Fitting a nanobody to an acidic helical surface

A surface crowded with carboxylates poses a chemical problem: these groups are well solvated, and a binder that covers them must make up for the water it displaces. The target here, a DUF1492 domain-containing protein, presents such a surface, with aspartates and glutamates set among nonpolar side chains on a largely helical site. All structures and binding effects described here come from prediction, not measurement.

The target sequence is: MTAKEYLNQLIAMDNAINRKQQRLATLRDVAMNTTPNYADEAVQRTREKNPLENIMSKIVDLDREIDEDIDALVDFKAEVWEKLDKIADERYKRILWLRYADRKTWRYIAIALELNFTIRYIHKMHLKALAELDKII

The starting nanobody, which is the first working design, is: EVQLVESGGGLVQPGGSLRLSCAASGFSFSYFSMSWVRQAPGKGLEWVATISPLGLITDYVDSVKGRFTISRDNAKKSLYLQMNSLRAEDTAVYYCAKTSMVYKKIFSRGQGTLVTVSS

Co-folded model of the target and the binder:
């Protein structure tokens, strides 16, 4: 596993949480704006749960999943931080943390590190930072 | 939906070895810290070993350090516990658990596998 693959896991986890939060918002909108729609043939005389009860069950389950995923992301960030903390050059630590854990743009990172250099130079520093992390993981 | 199925328990003499396995499904296995927790007869749950999402950090209860090794295979969605130099006090039901390491939470656990260490 390369340093880049290791760090991209943070991005993947954060993206998955965001997608679940969007789905939760959609389900809540449906639940709040839904009266049973009797114009649709899908509304049947059945012994199943009513549609609102089914939506609310999905909301509860998804909310719990999101809470667990957020706690897992904290665990993952703690693992990443412990590995990054072993990098001797503070600028390389900060570049990797700002990019992958805090999800900052390269422009933000250049300003935060007081590096008024080209985007190309920041990308060169990024590659060197990944090479340092490769030695540790 | 989350399923954790432990195996590998059994009866073993003191000084013996066992390897526990856990098959996981129903969640993104590689996202979570995983743990082995155990419950001895008449006792509460004890955290035995924990492993970070990508396996780079492990931690153990003092009584098993040097004897037990936790590992994971994210491609196979599997968690393992190698138990060497077993002692009578290791007798317990061992549970595979989906956990938070930082918050010390158990999100889900399996039904457990019994390990008995007896002469």
């Amino acid at each position: 596993m390369t340093a880049k693959e290791y760090l991209n896991q943070l991005i993947a986890m954060d993206n998955a949480i965001n997608r679940k939060q969007q789905r939760l918002a959609t389900l809540r909108d449906v639940a709040m704006n839904t009266t049973p729609n009797y114009a649709d043939e899908a509304v049947q005389r059945t012994r199943e749960k009513n549609p609102l009860e089914n939506i609310m069950s999905k909301i509860v389950d998804l909310d719990r999943e999101i809470d667990e995923d957020i706690d897992a992301l904290v665990d993952f960030k703690a693992e990443v931080w412990e590995k990054l903390d072993k990098i001797a050059d503070e600028r390389y630590k900060r570049i990797l943390w700002l990019r992958y854990a805090d999800r900052k743009t390269w422009r933000y990172i250049a300003i935060a590190l007081e590096l008024n250099f080209t985007i190309r130079y920041i990308h060169k520093m990024h590659l060197k930072a990944l090479a340092e992390l490769d030695k540790i993981i | 939906e989350v399923q954790l199925v432990e195996s590998g328990g059994g009866l073993v003499q003191p000084g013996g070895s066992l390897r526990l396995s856990c098959a996981a499904s129903g969640f993104s296995f590689s996202y979570f810290s995983m743990s082995w927790v155990r419950q001895a007869p008449g006792k509460g749950l004890e955290w035995v070993a924990t492993i970070s999402p990508l396996g780079l950090i492990t931690d153990y209860v003092d009584s098993v350090k040097g004897r037990f090794t936790i590992s994971r295979d994210n491609a196979k969605k599997s968690l393992y516990l190698q138990m060497n130099s077993l002692r009578a006090e290791d007798t317990a039901v061992y549970y595979c658990a989906k956990t938070s390491m930082v918050y010390k939470k158990i999100f889900s656990r399996g039904q457990g596998t019994l390990v008995t260490v007896s002469s």

Residues are numbered sequentially along each chain, not by an antibody scheme, and every replacement is in the binder.

The first candidate, S100N, changes a CDR3 serine that hydrogen-bonds to target Asp75. The result is predicted to be a far looser binder than the working design, and it has no reliable placement on the target. Asparagine can also donate hydrogen bonds, but its larger amide may not fit where the hydroxyl does.

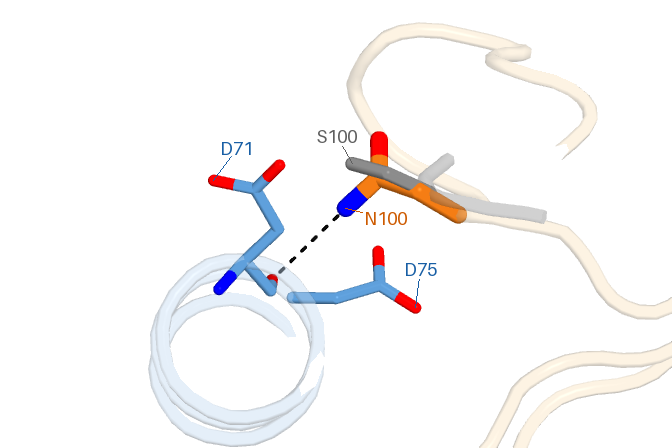
S100N is shown near target Asp71 and Asp75, with the old side chain gray, the new one orange and target residues blue. The close-ups each come from a single predicted structure, whose polar contacts are dashed; some don't hold up in repeat predictions, and the text doesn't count them.

K98R/K105L changes two CDR3 lysines, which form salt bridges with target Glu68 and Asp71, respectively. This candidate's predicted affinity sinks far below that of the working design, and its pose is uncertain. Leucine cannot form a salt bridge and arginine reshapes the charged tip, so either replacement could be responsible.

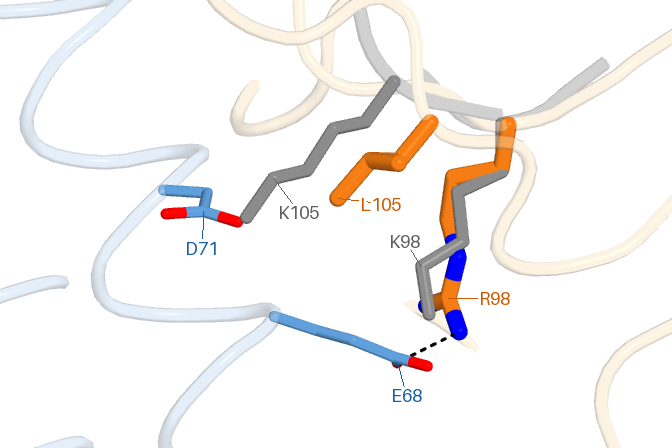
K98R/K105L is shown with target Glu68 and Asp71.

F107R puts a positive charge in CDR3 where a phenyl ring lies against target Glu68 and Asp71. The candidate shows a large loss of predicted affinity. With no dependable pose, contacts cannot explain the loss, but an opposite charge alone seems insufficient here.

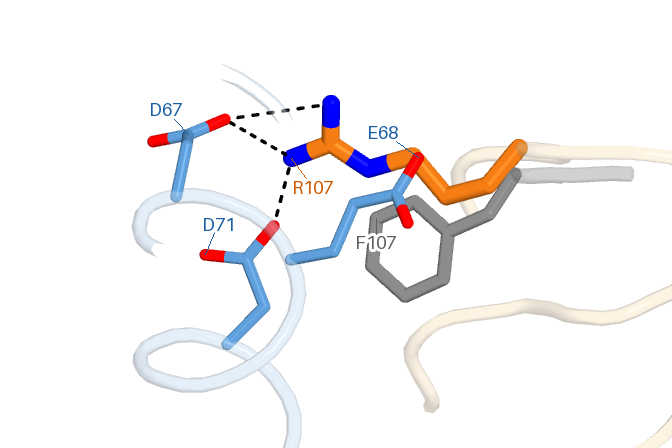
F107R is shown with target Asp67, Glu68 and Asp71.

S100K offers target Asp75 a lysine in place of its serine partner. Following this replacement, the modelled complex is much less stable, and no clear binding geometry emerges. The long side chain probably lacks room to bring its charge to the carboxylate.

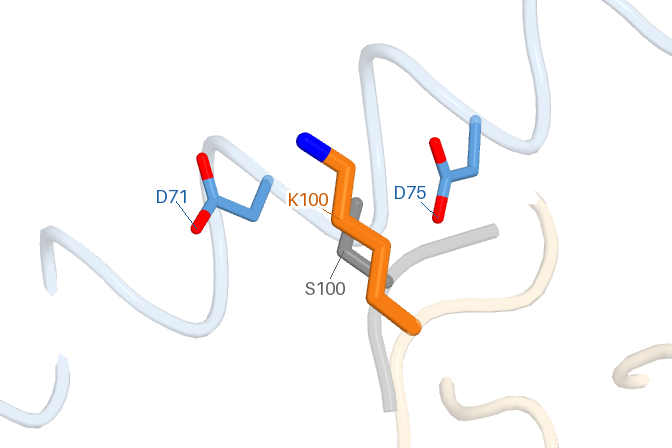
S100K is shown with target Asp71 and Asp75.

S100Y keeps a hydroxyl, the group through which the serine bonds to target Asp75, but mounts it on a ring. Predicted binding is greatly reduced, and again the nanobody cannot be placed with confidence. Crowding is a plausible cause, so the starting sequence remains the working design.

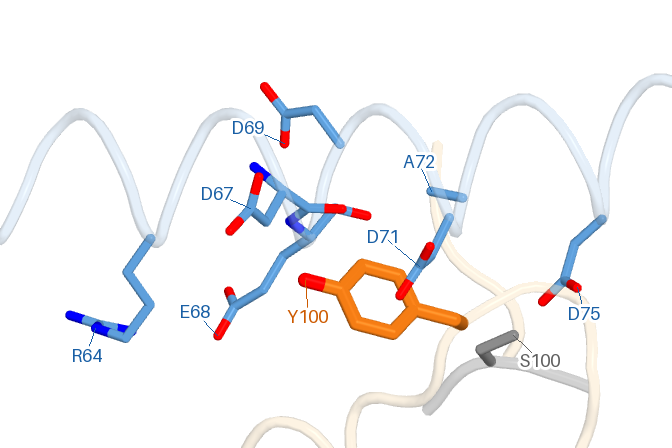
S100Y is laid onto the earlier design's pose, among target residues including Glu68, Asp71, Ala72 and Asp75.

F32N puts a small amide in CDR1 where a ring rests on target Glu68 and Ala72. The result is predicted to bind about as tightly as the working design, and it is not kept. Asn32 only grazes target Ala72, which suggests that the ring's packing adds little net benefit.

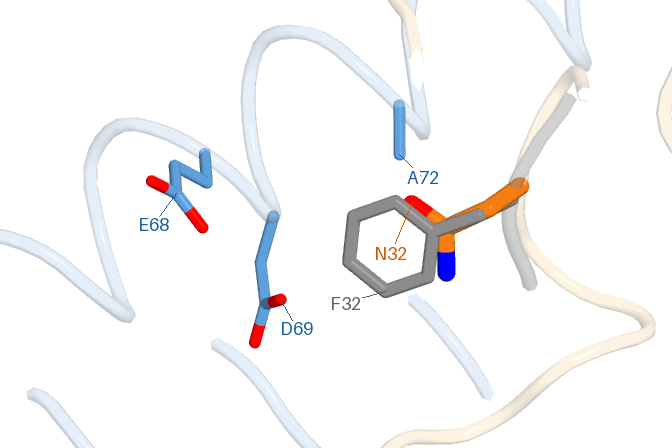
F32N is shown with target Glu68, Asp69 and Ala72.

L54V shortens a CDR2 leucine that sits against target Tyr6 and Phe76. The candidate's predicted affinity rises above that of the working design, which it now replaces. Val54 keeps both contacts and adds target Met1. Meanwhile, binder Ser52 and Leu56 stop packing against target Glu79, and Leu56 loses its backbone hydrogen bond to that residue. The smaller side chain may let the loop settle differently, though the contacts alone do not explain the gain.

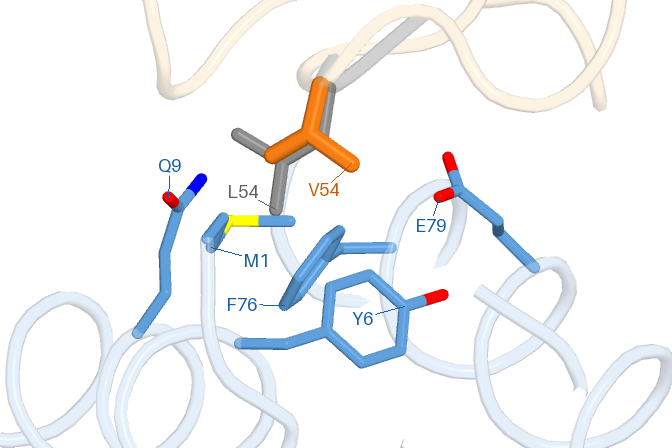
L54V is shown with target Met1, Tyr6, Phe76 and Glu79.

S33A/V54S removes a CDR1 hydroxyl that bonds to target Asp75 and adds one in CDR2, where valine touches target Met1, Tyr6 and Phe76. The pair brings a gain in predicted affinity and is carried forward. Ala33 has only slight contact with target Asp75, while Ser54 stays against target Tyr6 and hydrogen-bonds to Glu79. That new bond may outweigh the one given up, but the two replacements are not tested separately.

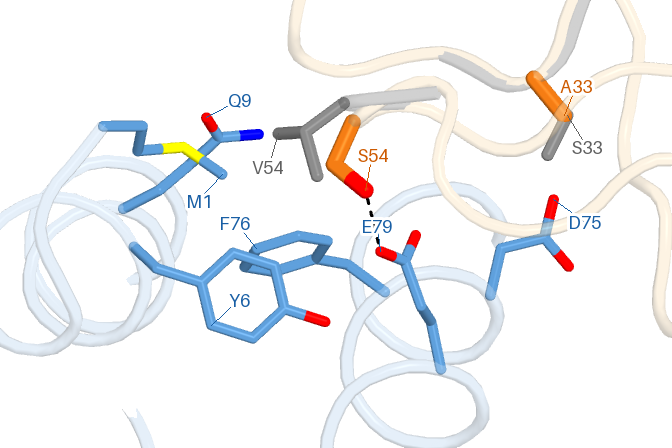
S33A/V54S is shown with target Met1, Tyr6, Asp75, Phe76 and Glu79.

S52K/S54H enlarges two CDR2 serines that both hydrogen-bond to target Glu79, with Ser54 also touching target Tyr6. Following these replacements, the modelled complex is far less stable and has no trustworthy pose. Larger groups may be unable to reproduce the close approach of the hydroxyls, although either change could account for the result.

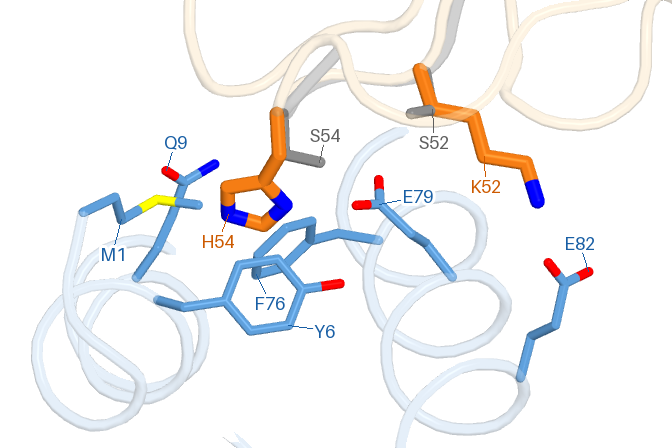
S52K/S54H is laid onto the earlier design's pose, near target Tyr6, Phe76, Glu79 and Glu82.

S100A deletes the CDR3 hydroxyl that bonds to target Asp75, without adding bulk. Predicted binding is sharply reduced. Ala100 merely brushes target Asp71 and Asp75. Crowding cannot explain this case, so the position probably needs both small size and a hydrogen bond donor, a combination that asparagine, lysine, tyrosine and alanine all lack.

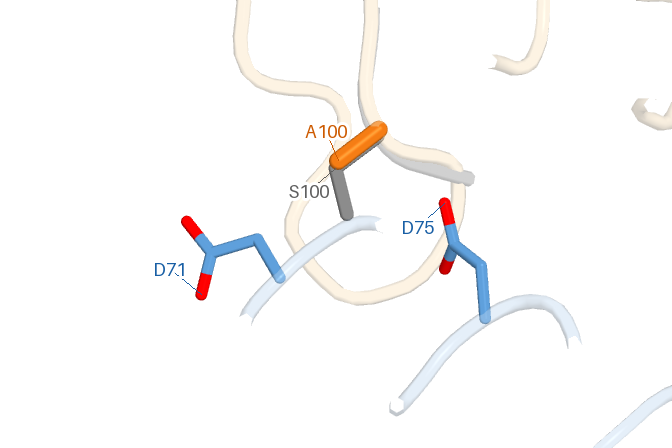
S100A is shown with target Asp71 and Asp75.

Y103T trims a CDR3 tyrosine that covers target Asp71 and Val74. The result is a looser predicted binder than the working design. Thr103 scarcely reaches target Asp71 and loses Val74, so the likely cost is the nonpolar surface that the ring buried.

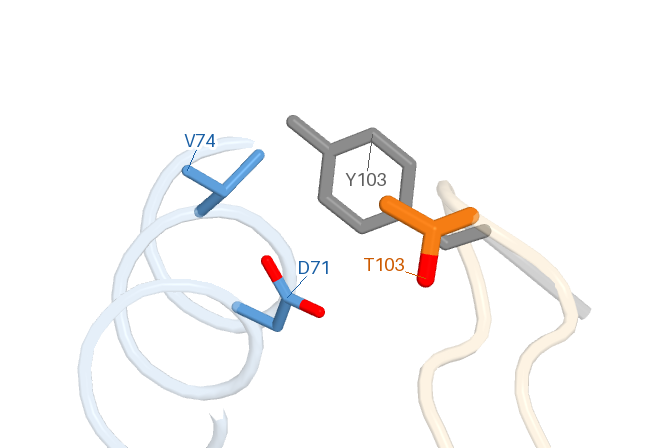
Y103T is shown with target Asp71 and Val74.

P53N replaces a CDR2 proline that leans on target Phe76. The candidate's predicted affinity rises above that of the working design, and the replacement is kept. Asn53 still meets target Phe76, and in CDR1, Tyr31 gains contact with target Ala16. Releasing proline's backbone constraint may allow the neighboring loops to adjust, which is a reason to look beyond the replaced residue when reading a model.

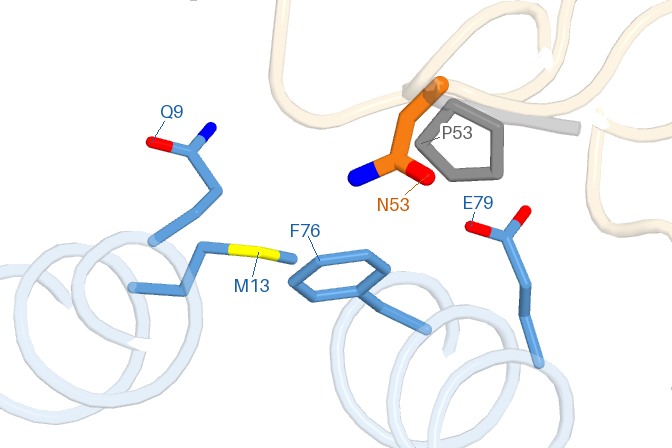
P53N is shown with target Gln9, Met13, Phe76 and Glu79.

F107H exchanges the CDR3 ring lying against target Glu68 and Asp71 for a smaller, more polar one. Predicted affinity is roughly at parity, and the working design keeps phenylalanine. His107 touches the same target residues. Taken with the arginine result, this suggests that a compact, flat ring suits the position.

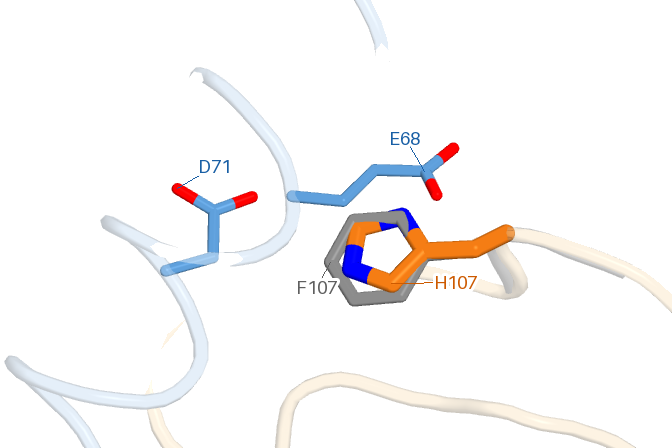
F107H is shown with target Glu68 and Asp71.

Y31V/F32L makes two CDR1 aromatics aliphatic. In the working design, Tyr31 touches target Gln9, Met13 and Ala16, and Phe32 touches target Glu68, Asp69 and Ala72. Following the change, the modelled complex is much less stable. Val31 retains only target Met13, Leu32 skims target Glu68 and Ala72, and binder Ser54 loses its packing against target Tyr6. Thinner packing across both loops is the likely cause, though neither replacement can be singled out.

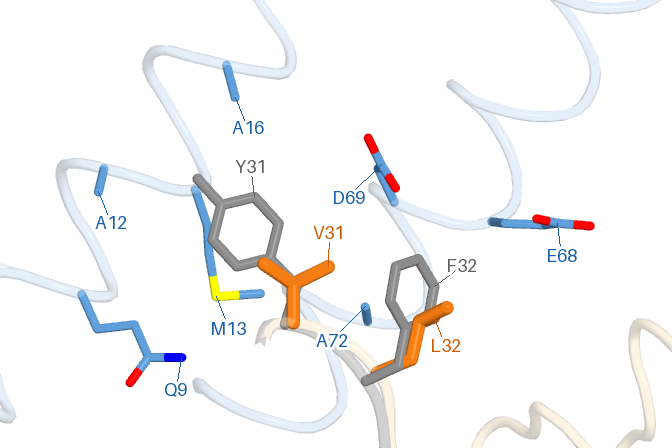
Y31V/F32L is shown with target Gln9, Met13, Ala16, Glu68, Asp69 and Ala72.

S30G/Y31E alters CDR1 Ser30, whose backbone hydrogen-bonds to target Gln9, and the tyrosine spanning target Gln9, Met13 and Ala16. Predicted binding is greatly reduced, and the pose is unresolved. Glycine may loosen the loop, and glutamate may be unwelcome on a largely nonpolar patch of an acidic site.

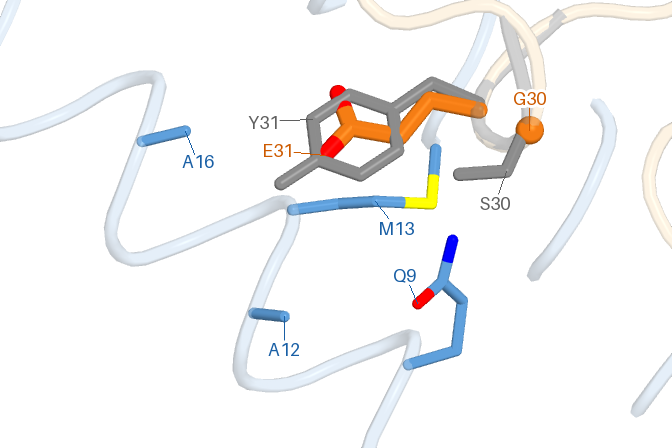
S30G/Y31E is laid onto the earlier design's pose, beside target Gln9, Ala12, Met13 and Ala16.

Y31I changes that tyrosine alone, placing a branched hydrocarbon where the ring meets target Gln9, Met13 and Ala16. The result is predicted to bind about as tightly as the working design, and it is not adopted. Ile31 contacts target Met13, Asp69 and Ala72, while binder Ser30 loses its bond to target Gln9 and binder Phe32 its contact with target Asp69. The new packing seems to offset these losses, so a ring may not be essential here.

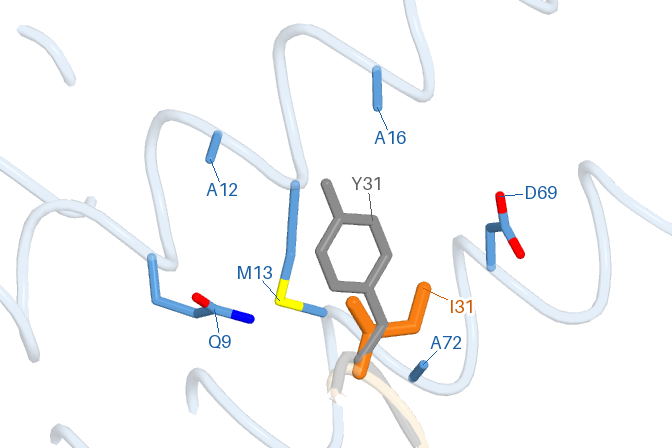
Y31I is shown with target Gln9, Met13, Ala16, Asp69 and Ala72.

A33K/K105R replaces the CDR1 alanine at the edge of target Asp75 and the CDR3 lysine paired with target Asp71. The candidate's predicted affinity sinks far below that of the working design. Yet Lys33 lies against target Asp75, and Arg105 forms salt bridges with target Asp67 and Asp71. These contacts do not explain the loss, although burying Lys33 without a salt bridge is one possible cost.

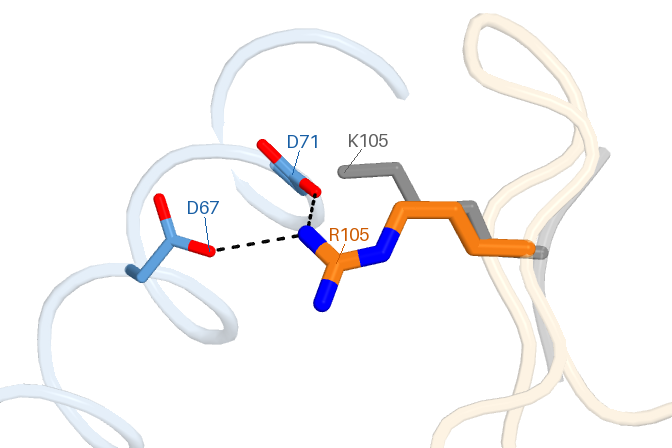
K105R is shown with target Asp67 and Asp71.

The best design of the series carries S33A/P53N/L54S relative to the start. It is predicted to bind far better than the starting nanobody, and its interface is modelled with confidence.

Its sequence is: EVQLVESGGGLVQPGGSLRLSCAASGFSFSYFAMSWVRQAPGKGLEWVATISNSGLITDYVDSVKGRFTISRDNAKKSLYLQMNSLRAEDTAVYYCAKTSMVYKKIFSRGQGTLVTVSS

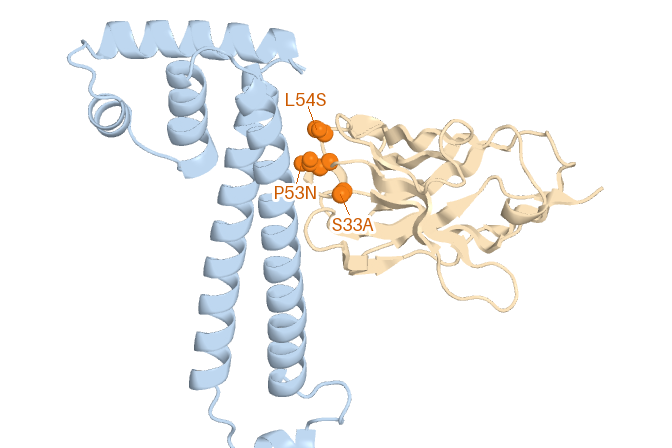
The whole final complex is shown with the target pale blue, the binder pale orange and the side chains that differ from the start as orange spheres.

For this target, the predictions favor small, well-placed hydrogen bond donors against the carboxylates. The clearest case is binder Ser100, which joins the backbones of Met101 and Val102 in holding target Asp75. In CDR2, Ser52 and Ser54 engage target Glu79, with asparagine preferred to proline between them. The favored design also has alanine at 33 and keeps Lys98 and Lys105 paired with target Glu68 and Asp71, although these three positions and Ser52 are varied only in combinations.

Around these polar contacts, the predictions favor substantial packing from the binder: tyrosine at 103, a ring such as phenylalanine or histidine at 107, and tyrosine or isoleucine at 31. Position 32 appears to tolerate asparagine. They disfavor enlarging Ser100 or removing its hydroxyl, trimming Tyr103, and shrinking both CDR1 aromatics together. They also give no support to adding positive charge simply because the site is acidic, since every candidate that introduces a lysine or arginine is predicted to bind far more weakly.